Biochemist: The target is an OmpR/PhoB-type domain-containing protein from Bacteroidota: MNLSIDKEKYLVTKDNVELVLPKKEFEILLLLCSIPGKVFSRKTIFEMVWGNNSKSKDRTVDVHILNIRKKLGNSIIITIKSVGYKVSTQNSTINII

The starting design is a 63-residue minibinder: MSAFARLMRRVLREVFRKRMDAQEALDLAEREAKRNGFSKKAVERLMYIVLLNVDAREEREQQ

Structure prediction before any mutation:
Amino acid sequence: MNLSIDKEKYLVTKDNVELVLPKKEFEILLLLCSIPGKVFSRKTIFEMVWGNNSKSKDRTVDVHILNIRKKLGNSIIITIKSVGYKVSTQNSTINII
Amino acid sequence: MSAFARLMRRVLREVFRKRMDAQEALDLAEREAKRNGFSKKAVERLMYIVLLNVDAREEREQQ
Repeated sequence: MNLSIDKEKYLVTKDNVELVLPKKEFEILLLLCSIPGKVFSRKTIFEMVWGNNSKSKDRTVDVHILNIRKKLGNSIIITIKSVGYKVSTQNSTINII
Repeated sequence: MSAFARLMRRVLREVFRKRMDAQEALDLAEREAKRNGFSKKAVERLMYIVLLNVDAREEREQQ
């Protein structure tokens, strides 16, 4: 599958279909795609996207991940149990514009 | 109006009146939806709606 992310337009294109994501979903997706295959902990995702020192409950990040999957498909983001999340690099091409 | 919509409106009003953060709002949404007998998917839907509204409020206040 081909995934393109346009940072200036906050626009995601999956297999030539344009999708508009809420801001936090877009920012999480952009973070995960910045280093494809890297596992990001829930804490790291929260700190990078919400920009604060407060410990967040994992549920905030988990809710956003769930909804990214509903829009882009369940295979795009892999859960590494007890560690965090990564984007799938298997059969996927990711372009950040 | 559906029972879900009435619950959603009540929960959102409480979240904004008390200026709940995302964590508090998610806890309230989950508790209230479960207490009122909603399905797992409806609970998840309410939690998402509440989270989106809190995120939008926080964005407006940072600008």

Where do they meet?

Structural biologist: The binder's second and third helices lie against a mostly helical site. The target's stretch from Asp58 to Lys71 supplies much of it, including Arg59, Val63 and His64, and its Pro22 to Glu25 segment lies alongside. Every structure and outcome here comes from computation, not from an assay.

Biochemist: Take E44S. The binder's Glu44, in helix 3, rests on target Leu66. Does this variant weaken or strengthen the association?

Structural biologist: It is predicted to weaken it, and the binder can no longer be placed with confidence. Serine is probably too short to cover Leu66, and it gives up a negative charge facing a lysine-rich site.

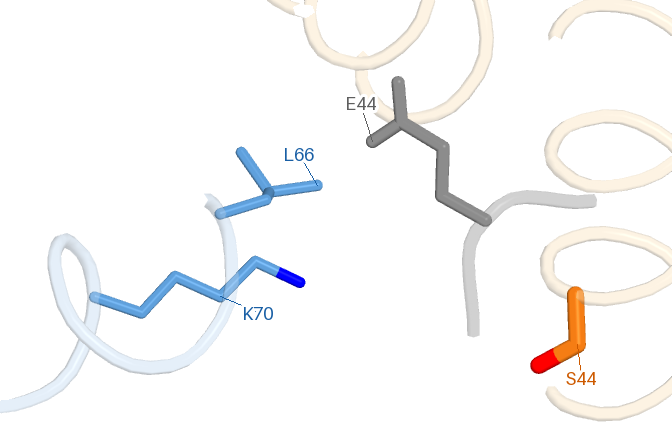
E44S beside target Leu66 and Lys70, with the old side chain gray, the new one orange and target residues blue. Throughout, dashed lines are the polar contacts of just the one model drawn; the text goes by what most predictions agree on, which may be fewer bonds.

Biochemist: The binder's Leu52, also in helix 3, lies against target Pro22. Tighter or looser binding after L52Y?

Structural biologist: Looser, by prediction, with no reliable arrangement to inspect. Tyrosine's larger, polar-tipped ring may fit poorly where leucine meets the nonpolar proline.

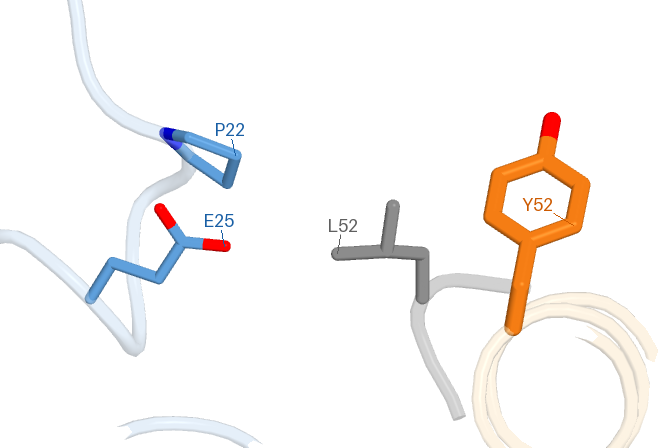
L52Y with target Pro22 and Glu25.

Biochemist: On that helix, Tyr48 hydrogen-bonds to target Glu25 and Lys71 and presses against Glu25, Val63 and Asn67. Suppose someone swaps in Y48K. Is that an upgrade?

Structural biologist: No, a predicted downgrade, and the docking becomes uncertain. Tyrosine offers a broad ring plus a hydroxyl that can both donate and accept hydrogen bonds. Lysine probably cannot match that, and it brings positive charge near the target's Lys71.

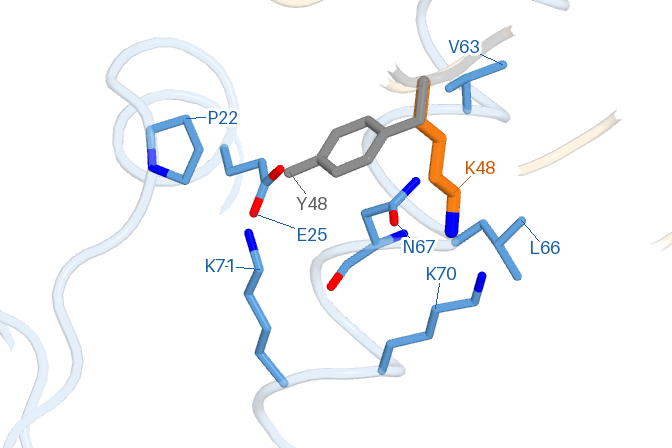
Y48K laid onto the earlier pose, with target Glu25, Val63, Asn67 and Lys71 among the residues drawn.

Biochemist: Further along helix 3, Glu59 leans on target Lys23 and forms a salt bridge with it. Could E59K cost the binder some of its grip?

Structural biologist: Yes, the modelled grip loosens, leaving no dependable placement. Reversing the charge likely turns attraction to Lys23 into repulsion. The starting sequence remains the working design.

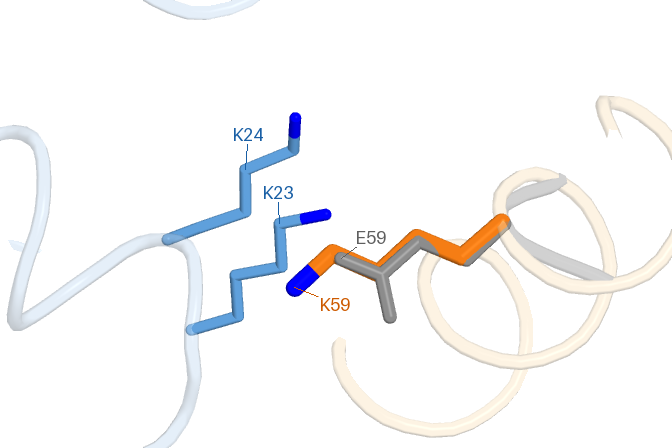
E59K laid onto the earlier pose, with target Lys23 and Lys24.

Biochemist: In the binder's helix 2, Gln23 only grazes target Lys57 and Arg59. Any binding penalty from Q23D?

Structural biologist: None; it's a predicted bonus. Asp23 settles against Lys57, and its negative charge plausibly suits those two basic neighbours better than a neutral amide does. Q23D enters the working design.

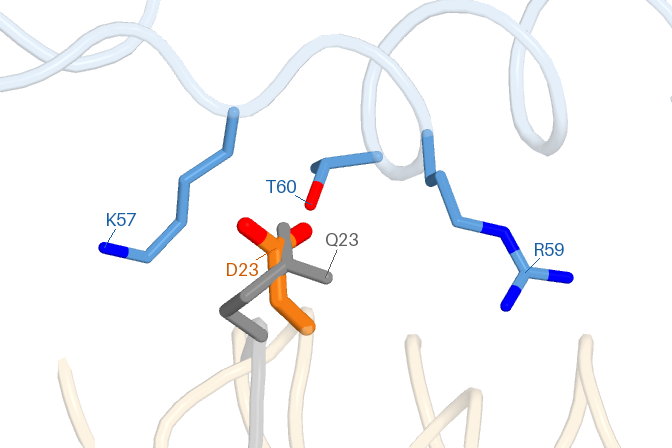
Q23D with target Lys57, Arg59 and Thr60.

Biochemist: Back in helix 3, the binder's Asp55 touches target Lys24 and hydrogen-bonds to His64. Does the D55H variant represent an improvement?

Structural biologist: No, a large computed regression, with no trustworthy geometry. Histidine is bulkier and mostly neutral, so it may lose both the attraction to Lys24 and the alignment for bonding to His64.

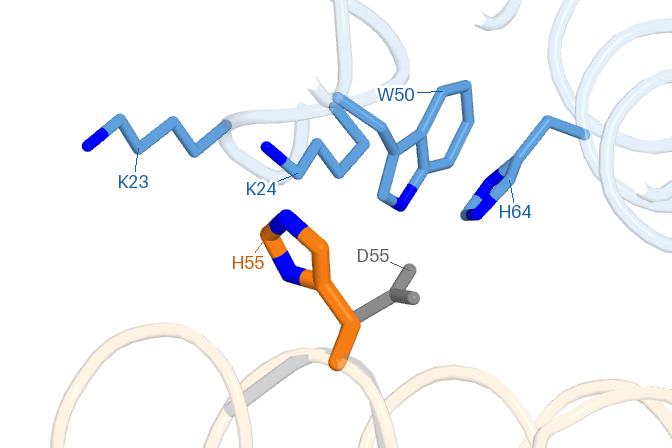
D55H laid onto the earlier pose, with target Lys23, Lys24, Trp50 and His64.

Biochemist: D55E replaces that same aspartate beside target Lys24 and His64. Does it weaken or strengthen the association?

Structural biologist: It strengthens it greatly in the prediction. Glu55 keeps the hydrogen bond to His64, although the Lys24 contact goes and the binder's Leu52 eases off target Pro22. The contacts alone don't explain so large a gain; perhaps the extra methylene lets the carboxylate meet His64 with less strain. The working design now carries Q23D+D55E.

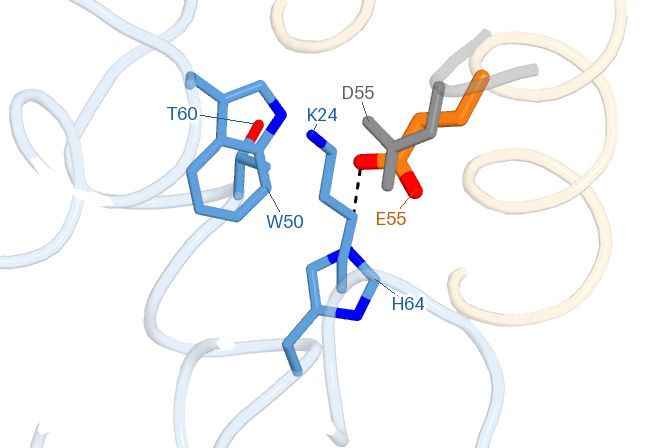
D55E with target Lys24, Trp50, Thr60 and His64.

Biochemist: So the binder's Glu55 now bonds to target His64. Tighter or looser binding after E55Q?

Structural biologist: Far looser, as modelled, and the binder's position becomes doubtful. Glutamine has nearly the same shape and can still form hydrogen bonds, which suggests that the negative charge itself matters.

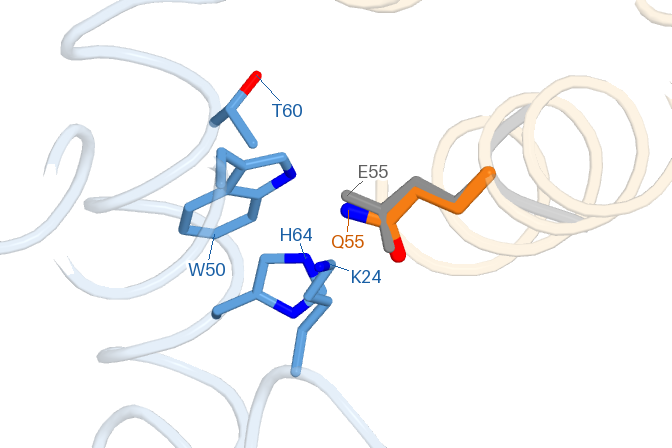
E55Q laid onto the earlier pose, with target Lys24, Trp50, Thr60 and His64.

Biochemist: The binder's Leu52 now only brushes target Pro22 and His64. Suppose L52E goes in. Is that an upgrade?

Structural biologist: No, a steep predicted downgrade, without a credible docking. Such light contacts don't account for it. Since tyrosine also fares worse, this position may need a moderately sized nonpolar side chain. Glutamate could also repel the binder's own Glu55, one helical turn away.

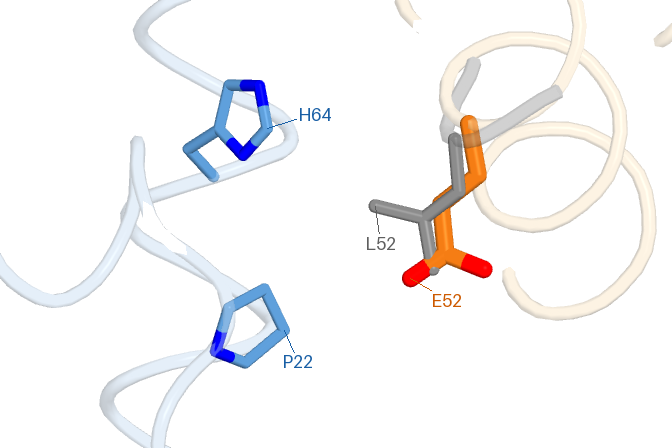
L52E with target Pro22 and His64.

Biochemist: E55K again replaces the binder's hydrogen-bond partner for target His64. Could it cost some grip?

Structural biologist: Yes, the expected grip loosens sharply, and no arrangement is convincing. Lysine cannot accept a hydrogen bond as a carboxylate does, and its charge is probably unwelcome near the target's Lys24.

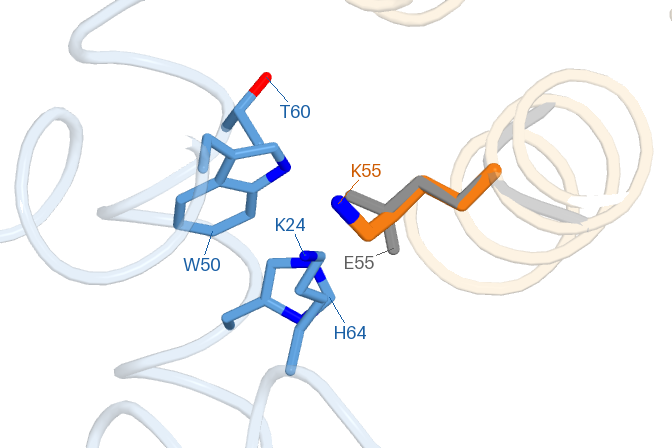
E55K laid onto the earlier pose, with target Lys24, Trp50, Thr60 and His64.

Biochemist: In helix 2, the binder's Leu26 sits against target Arg59 and Val63. Any penalty from L26I?

Structural biologist: None; the prediction is a bonus. Ile26 keeps both partners, while the binder's Asp23 gains contact with target Arg59 and hydrogen bonds to the backbone of Arg59 and Thr60. Isoleucine branches closer to the main chain, which may seat the helix so that Asp23 fits more closely. L26I joins the working design.

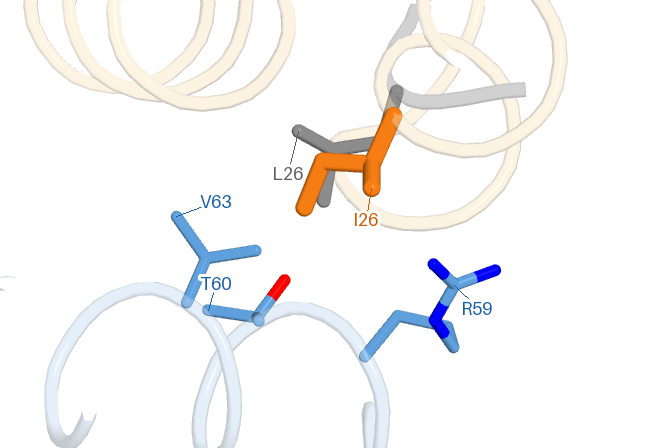
L26I with target Arg59, Thr60 and Val63.

Biochemist: Ala22, in the same binder helix, scarcely reaches target Lys57 and Thr60. Does A22Q represent an improvement?

Structural biologist: No; predicted binding is about the same. Gln22 makes fuller contact with both, the binder's Ile26 reaches target Thr60, and its Glu55 adds a hydrogen bond to target Trp50. The cost of ordering a flexible, polar side chain may offset those additions. Ala22 stays.

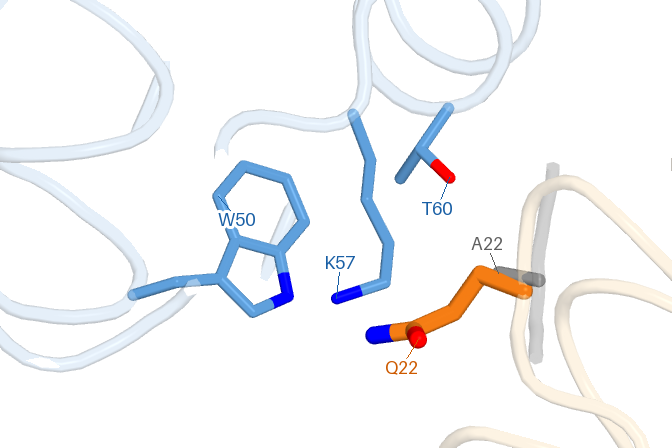
A22Q with target Trp50, Lys57 and Thr60.

Biochemist: E55A puts a methyl side chain where the binder's glutamate bonds to target His64. Does it weaken or strengthen the association?

Structural biologist: It weakens the computed association severely, and the complex is too uncertain to read contacts from. Alanine offers neither charge nor a side-chain hydrogen bond. Together, the replacements here point to a need for a carboxylate, preferably at glutamate's reach.

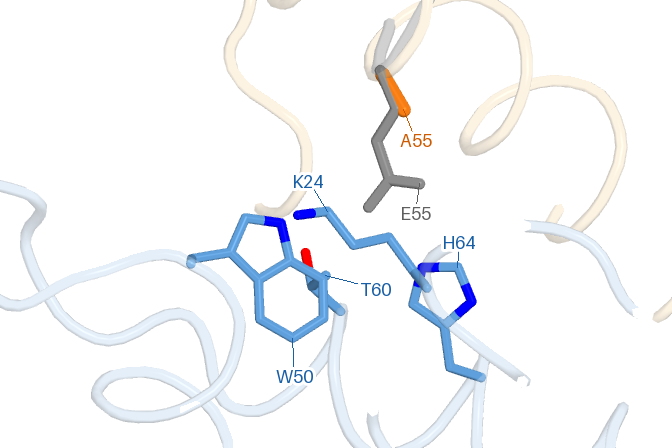
E55A laid onto the earlier pose, with target Lys24, Trp50, Thr60 and His64.

Biochemist: The binder's Asp23 now nestles against target Lys57 and Arg59, hydrogen-bonding to the backbone of Asp58, Arg59 and Thr60 and to the Thr60 side chain. Tighter or looser after D23S?

Structural biologist: Looser, the prediction says. Ser23 holds no lasting contact, and the binder's Asp21 slips off target Lys57, though its Glu55 gains a bond to target Trp50. Aspartate probably caps the start of the target helix, where exposed backbone NH groups welcome a negative charge. Short, neutral serine seems unable to do the same.

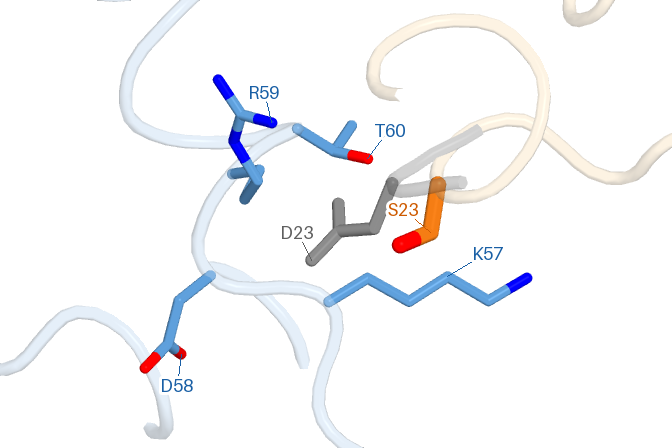
D23S with target Lys57, Asp58, Arg59 and Thr60.

Biochemist: Return to the binder's Ala22, just skimming target Lys57 and Thr60. Suppose someone swaps in A22I. Is that an upgrade?

Structural biologist: No, a major modelled downgrade. Ile22 meets Thr60, but the binder's Asp21 leaves target Lys57 and its Glu59 loses the salt bridge to target Lys23. Glutamine is tolerated, so size alone is an unlikely cause. Branching next to the backbone may tilt the binder, disturbing even distant contacts.

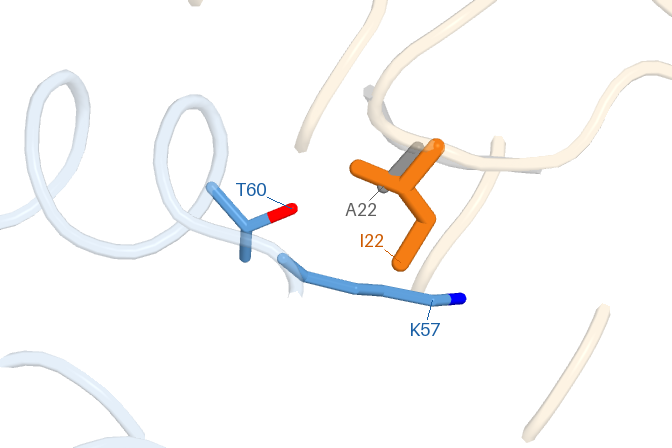
A22I with target Lys57 and Thr60.

Biochemist: The binder's Lys41, in helix 3, has no persistent contact with the target. Could K41E cost any grip?

Structural biologist: No, the predicted grip stays about as before. Glu41 finds no partner either, suggesting that extra negative charge does little unless it is placed against the target. Lys41 stays.

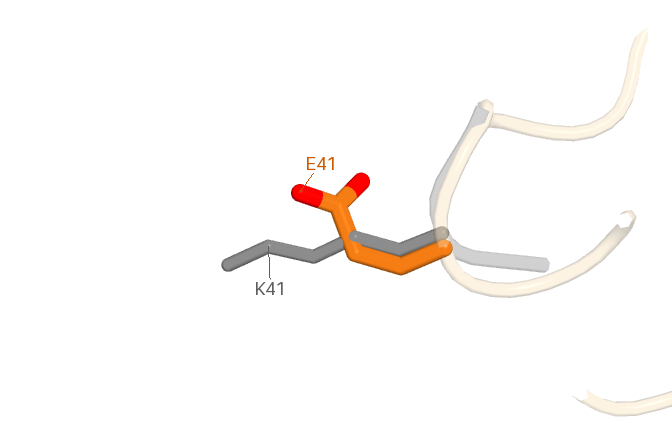
K41E, with no target residue close enough to be drawn.

Biochemist: Which design comes out best overall?

Structural biologist: The one carrying Q23D+L26I+D55E, which has a confidently modelled interface and is predicted to bind far better than the start: MSAFARLMRRVLREVFRKRMDADEAIDLAEREAKRNGFSKKAVERLMYIVLLNVEAREEREQQ

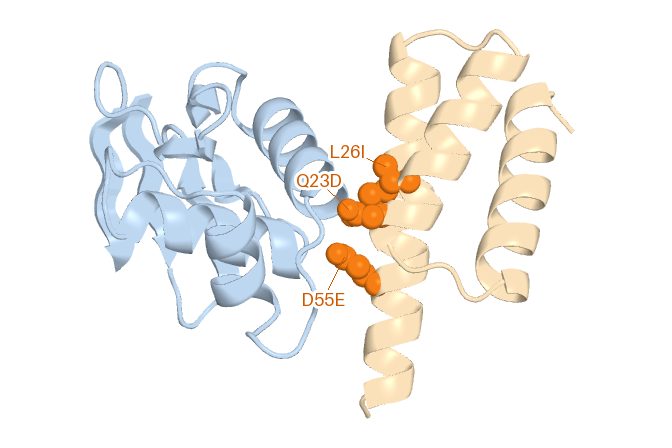
The whole final complex, with the target pale blue, the binder pale orange and the Q23D+L26I+D55E side chains as orange spheres.

Biochemist: What does this target want from a binder?

Structural biologist: The predictions favor precisely placed acids around a small nonpolar centre. On the binder, that means glutamate at 55 for target His64, and aspartate at 23 for the target backbone from Asp58 to Thr60. Salt bridges surround them: binder Asp21 to target Lys55, Asp27 and Glu30 to target Arg59, Glu44 to target Lys70, and Glu59 to target Lys23. In the centre, the binder's Ile26, Tyr48 and Leu51 gather on target Val63, with the tyrosine also bonding to target Glu25 and Lys71. Binder positions 21, 27, 30 and 51 are never varied, so their roles rest on modelled contacts alone.

The predictions also favor isoleucine over leucine at binder position 26, and keeping Leu52 despite its light contact. They disfavor neutral or positive residues at 55, serine at 23 or 44, lysine at 48 or 59, and isoleucine at 22, where alanine or glutamine serves.